# Designing a minibinder against a Sunxiuqinia phosphopantetheinyl transferase domain

An exposed β-strand poses two chemical problems for a binder: its backbone needs hydrogen-bond partners, and its side chains need a complementary surface. Here hydrophobic residues lie beside histidines and tyrosines, whose rings can take part in both nonpolar contacts and hydrogen bonds. The target is a 4'-phosphopantetheinyl transferase domain-containing protein from Sunxiuqinia, and the sequence may represent just one domain.

Target sequence: MLKHIGCTDLTVSYTNNGQPQIKHAHYQHISISHSNQLAGIFLHPNKPVGLDIESLNRNFSSIEKKYLSPQEIELVQKHENWHCLFWCAKEAVYKIAGIPGIHFANQITLIPEANHQLTAELKTSDRFQHFKLNYFEHCRQFVVYLTA

Starting 91-residue binder: LIDEDKLRKVLKKVFSEAKDESDEYIRIKILADAVKLYVEANKDDDDVLNGSLLIILTIDYDDDDGGSITVIVQIYDEDGDEIQYIKITLN

The binder's first strand pairs with target Ala39, Ile41 and Leu43. Its second helix lies alongside, and its second strand reaches target Phe136, His138 and Tyr145. All structures are computed, and every statement about binding is a prediction from a modelled interface, not a measurement. Each mutant is built on the running best and compared with it.

## Tyr76Phe and Lys87Arg

Tyr76Phe with Lys87Arg leaves predicted binding about the same. Binder residue 76, in the second strand, loses its hydroxyl and its hydrogen bond to target Tyr145, but the ring stays against that tyrosine and also meets Phe42. Residue 87, in the third strand, only grazes target His138 in either form. The lost bond appears dispensable or compensated, and the starting design remains the running best.

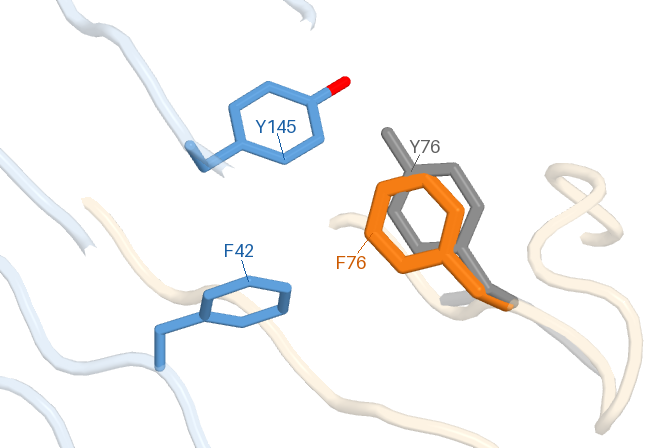
Tyr76Phe beside target Phe42 and Tyr145, with the old side chain gray, the new one orange and target residues blue. Here and below, any dashes link polar atoms that lie close in one sampled model; only those that persist from model to model count as bonds in the text.

## Lys29Leu

Lys29Leu is computed to be neutral. Neither side chain at this position in the binder's second helix makes a consistent contact with the target, so the added hydrophobicity has little to work with. Neighboring Ile28 picks up target Pro20, but the substitution is not kept.

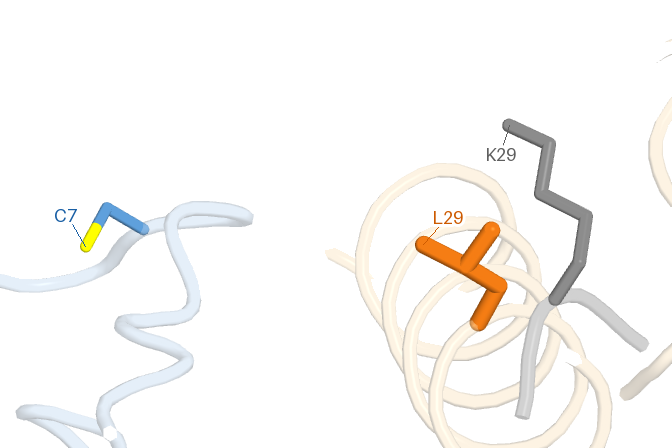
Lys29Leu, shown with target Cys7.

## Ile55Lys and Glu78Ser

Ile55Lys with Glu78Ser is predicted to weaken binding greatly and is discarded. In the binder's first strand, Lys55 preserves the backbone hydrogen bond to target Ile41 but loses the side-chain contact that isoleucine makes there. Loop residue 78 is marginal before and after. Replacing a branched hydrocarbon with a charged chain beside Ile41 is the likelier cause, although the pair does not isolate it.

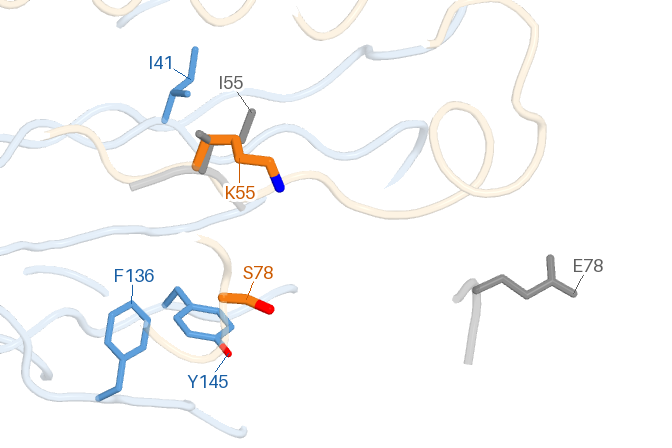
Ile55Lys and Glu78Ser, with target Ile41, Phe136 and Tyr145.

## Ile28Asp

Ile28Asp is expected to enhance affinity and becomes the running best. In the binder's second helix, Ile28 rests against target Leu2 and Ile5, whereas Asp28 hydrogen-bonds to target His34. Binder Arg27 gains a bond to the backbone of target Ser35, and binder Leu31 extends its contacts to Ala39 and Gly40. Some strand contacts with target Phe136, His138 and Tyr145 disappear. A directional bond between carboxylate and histidine may seat the helix well enough to outweigh those losses.

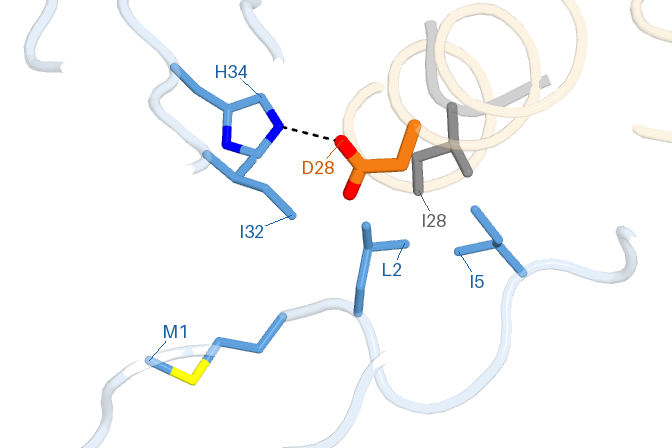
Ile28Asp among target Leu2, Ile5, Ile32 and His34.

## Ala32Val

With Ala32Val, the modelled interaction gets weaker. Binder Ala32, one helical turn beyond Asp28, touches target Ile5, but the larger valine finds no lasting partner. Binder Tyr76 also shifts from target Phe136 to Tyr145. The branched side chain seems not to settle into the interface in this context, and the running best is unchanged.

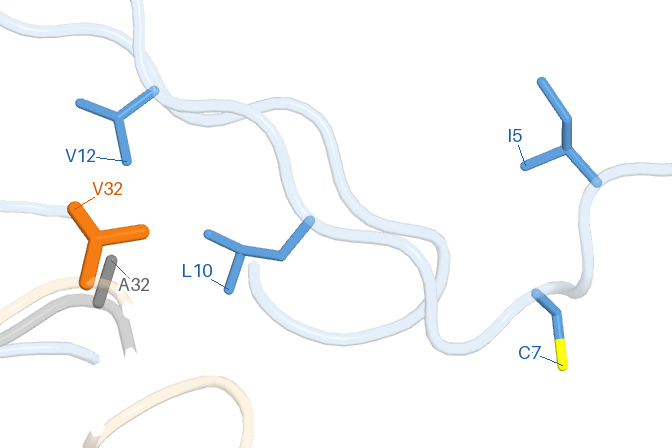
Ala32Val near target Ile5, Cys7, Leu10 and Val12.

## Ala32Val and Gln74Asn

Ala32Val combined with Gln74Asn is superior by the score and takes over as the running best, retaining Asp28. Binder Val32 now trades the alanine's contact with target Ile5 for one with Val12. In the second strand, Gln74 lies against target His138 and hydrogen-bonds to it, while the shorter Asn74 scarcely reaches it. Binder Asp28 adds a bond to target Tyr14, and binder Lys36 and Leu49 meet target Leu10 and Tyr27, respectively.

Because Val32 alone is unfavorable, Asn74 makes the difference in this background, perhaps by letting the binder settle differently. Whether it would help without Val32 is untested.

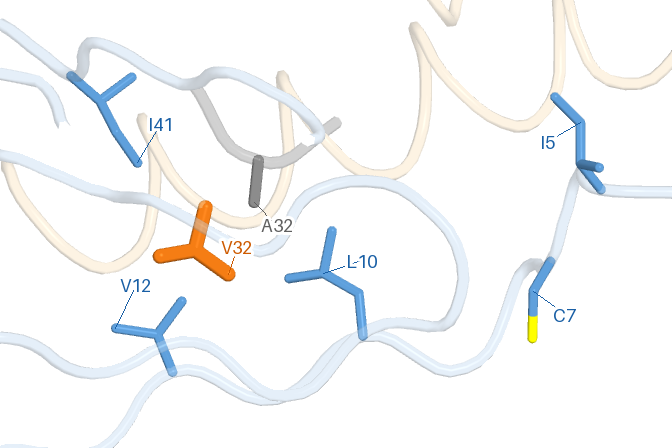
Ala32Val from the double mutant, with target Ile5, Leu10, Val12 and Ile41.

## Glu24Asp and Lys43Gln

Predicted affinity holds steady with Glu24Asp and Lys43Gln. The shorter acid in the binder's second helix still lies against target His34, and loop residue 43 stays off the target in both forms. With the contacts conserved, the running best stands.

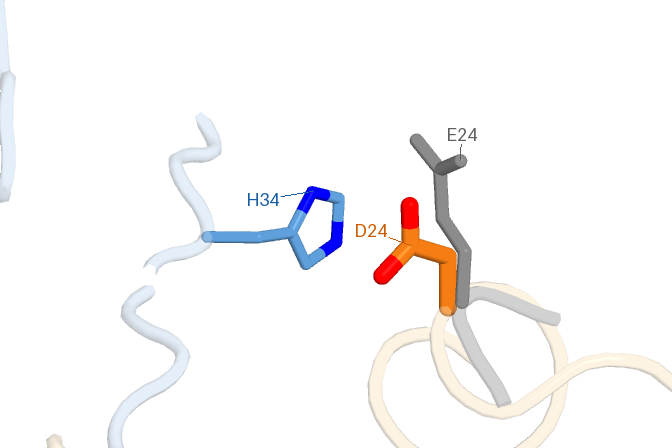
Glu24Asp next to target His34.

## Leu57Phe and Tyr76Phe

Leu57Phe with Tyr76Phe is computed to be unfavorable and is dropped. In the binder's first strand, Phe57 keeps the backbone bond to target Ala39 and adds a side-chain contact with it. Residue 76 stays against target Phe136, which binder Ile56 now also touches. These gains do not explain the decline. Phe76 was tolerated earlier, casting suspicion on the bulk of Phe57, but that was in a different background.

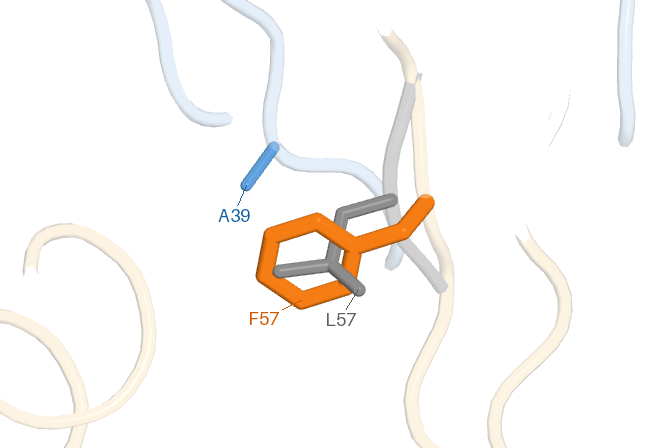
Leu57Phe beside target Ala39.

## Asp44Glu

Asp44Glu makes no appreciable difference to predicted binding. This binder loop position has no regular target partner, and lengthening the acid does not supply one. Binder Thr58 loses touch with target Leu38 at no evident cost. The substitution is not carried forward.

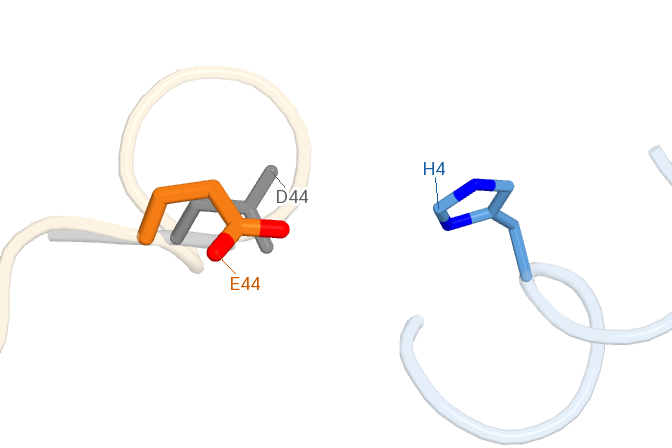
Asp44Glu, shown with target His4.

## Arg27Asn

Arg27Asn scores about level with the running best, which stays. From the binder's second helix, Arg27 contacts target His34 and Ala39 and hydrogen-bonds to the backbone of Ser35 and Leu38. Asn27 retains only the Ala39 contact. The arginine's bonds thus seem to contribute little overall, possibly because ordering and desolvating a long charged chain offsets them.

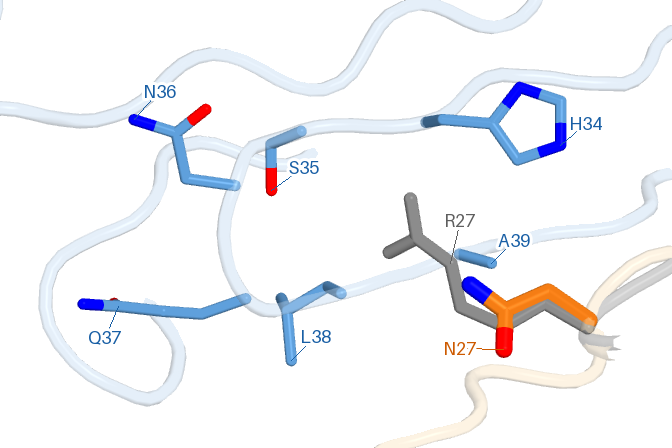
Arg27Asn along the target segment from His34 to Ala39.

## Leu31Glu and Asp46Asn

Leu31Glu with Asp46Asn is expected to reduce affinity sharply and is set aside. Leu31, in the binder's second helix, covers target Ala39, Gly40 and Ile41. Glu31 contacts Ile32, Ala39 and Ile41 and even hydrogen-bonds to His34, while residue 46 in the third helix remains uninvolved. The probable problem is a carboxylate against a largely nonpolar patch, where the new bond may not repay the loss of water. A contribution from Asn46 cannot be excluded.

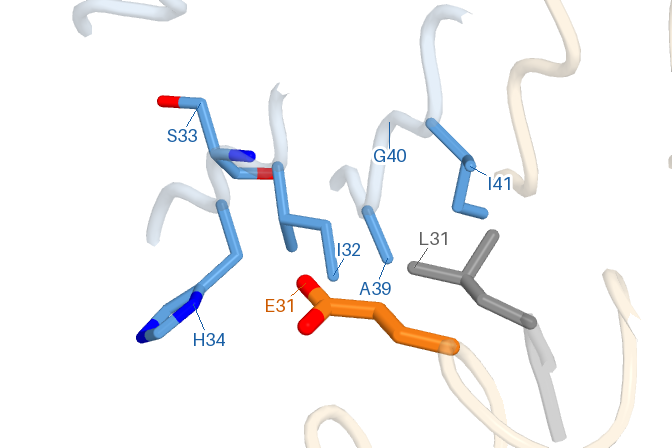
Leu31Glu with target Ile32, His34, Ala39, Gly40 and Ile41.

## Gly51Asn

Gly51Asn neither strengthens nor weakens the modelled interaction. Gly51, in the loop before the binder's first strand, brushes target Tyr27, His44 and Pro45. Asn51 forms a hydrogen bond to Tyr27 through its backbone, which may add little at this peripheral position. Glycine is retained.

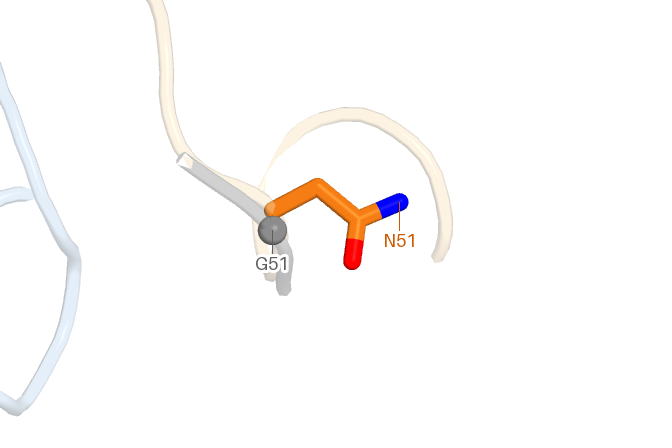
Gly51Asn, with no target residue close enough to be drawn.

## Glu24Asp

On its own, Glu24Asp is computed to be neutral and is not adopted. Both acids at this binder position lie against target His34, as in the earlier double mutant, so the contact apparently tolerates either length.

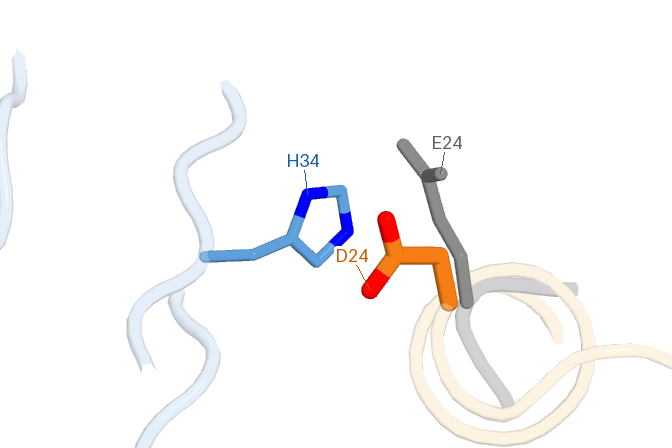
Glu24Asp and target His34.

## Asn50Asp

With Asn50Asp, expected affinity is essentially unchanged. Asn50, in the binder's third helix, makes a backbone hydrogen bond to target His26, whereas Asp50 only skims His26 and Pro45. Binder Val35 gains target Leu10. The bond is either minor or offset, and the running best stands.

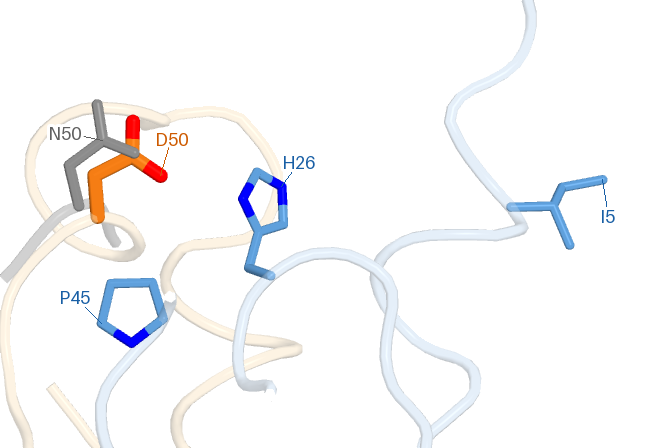
Asn50Asp near target Ile5, His26 and Pro45.

## Glu78Ala

Glu78Ala has no clear effect on predicted binding and is not kept. The binder's loop glutamate has only a glancing contact with target His44, and alanine has none. This tolerance supports the inference that Lys55 drove the earlier decline, though that mutant carried serine here and had a different background.

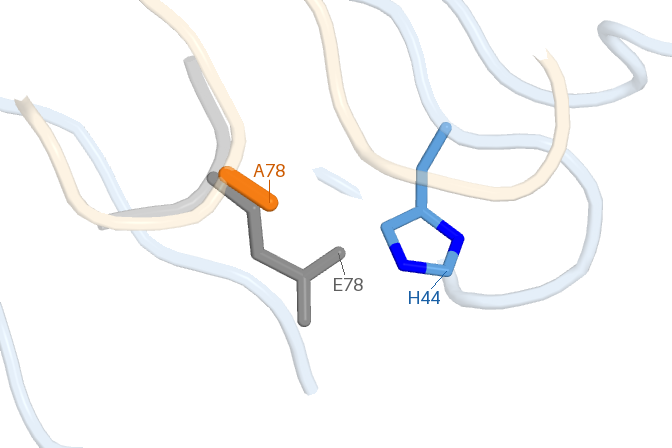
Glu78Ala beside target His44.

## Glu24Met and Asn74Tyr

The combination of Glu24Met and Asn74Tyr is inferior by the score and is not retained. Binder Met24 gives up the contact with target His34 that both acids maintain, and binder Arg27 loses it too. Tyr74 reaches target Phe136, while binder Val35 and Leu49 lose target Leu43 and Tyr27 amid gains elsewhere. Removing the acid or enlarging residue 74 could each unsettle the fit, and the pair cannot distinguish them.

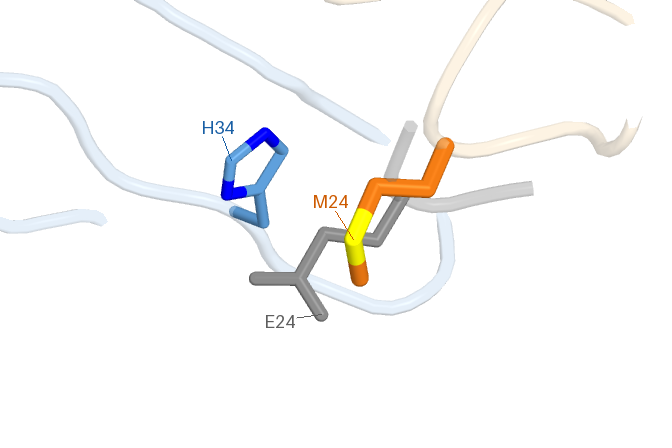
Glu24Met with target His34.

## Asp44Thr

Asp44Thr leaves the modelled interaction much as it is, and the running best stays. Like aspartate and glutamate, threonine in this binder loop does not engage the target, suggesting that charge matters little here.

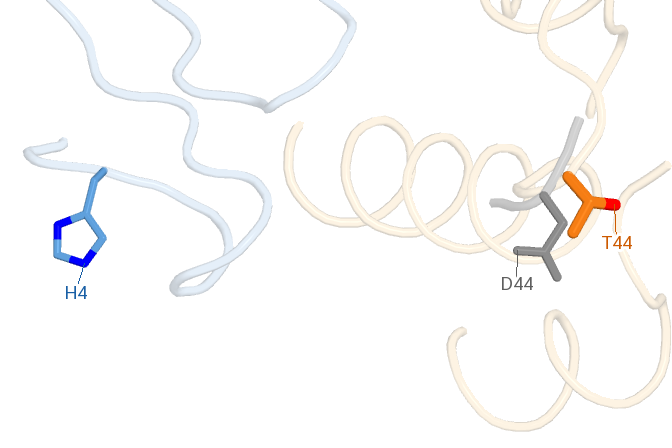
Asp44Thr, shown with target His4.

## The resulting design

The overall best carries Ile28Asp, Ala32Val and Gln74Asn. It is predicted to bind far more strongly than the starting design, and its interface is modelled with confidence.

Final binder sequence: LIDEDKLRKVLKKVFSEAKDESDEYIRDKILVDAVKLYVEANKDDDDVLNGSLLIILTIDYDDDDGGSITVIVNIYDEDGDEIQYIKITLN

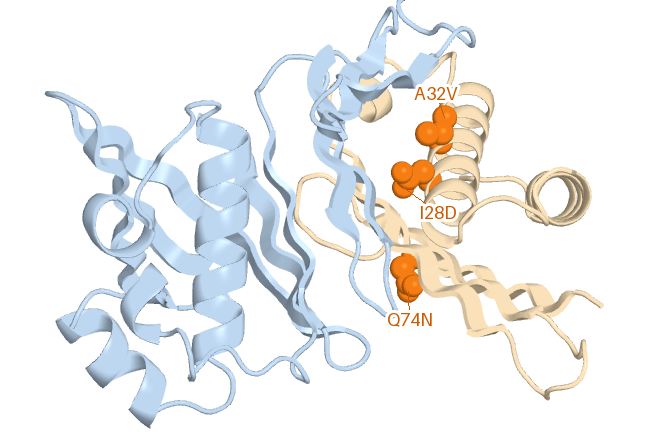
The whole final complex, with the target pale blue, the binder pale orange and side chains that differ from the start as orange spheres.

## What the predictions favor at this site

The predictions favor a paired strand surrounded by hydrophobic side chains. Binder Leu53, Ile55 and Leu57 hydrogen-bond through their backbones to target Leu43, Ile41 and Ala39. On the strand's other face, binder Leu54 meets target Phe42, Leu51, Phe136 and Tyr145, and binder Ile56 meets Leu38 and Val143. From the helix, binder Leu31 and Val35 help cover target Ile41. Positions 31 and 55 are best kept aliphatic, since both large predicted losses involve a charge placed there, albeit alongside another substitution.

Beside this core, the models prefer aspartate to isoleucine at binder position 28, where it bonds to target His34 and Tyr14. Valine at 32, against target Val12, is favored only together with asparagine at 74, and either acid suits position 24. Aromatic rings at 57 and 74 warrant caution because each appears in an unfavorable pair. The substitutions tried at binder positions 27, 29, 44, 50, 51 and 78 are neutral on their own, so gaining or losing a peripheral hydrogen bond is a poor guide to predicted affinity.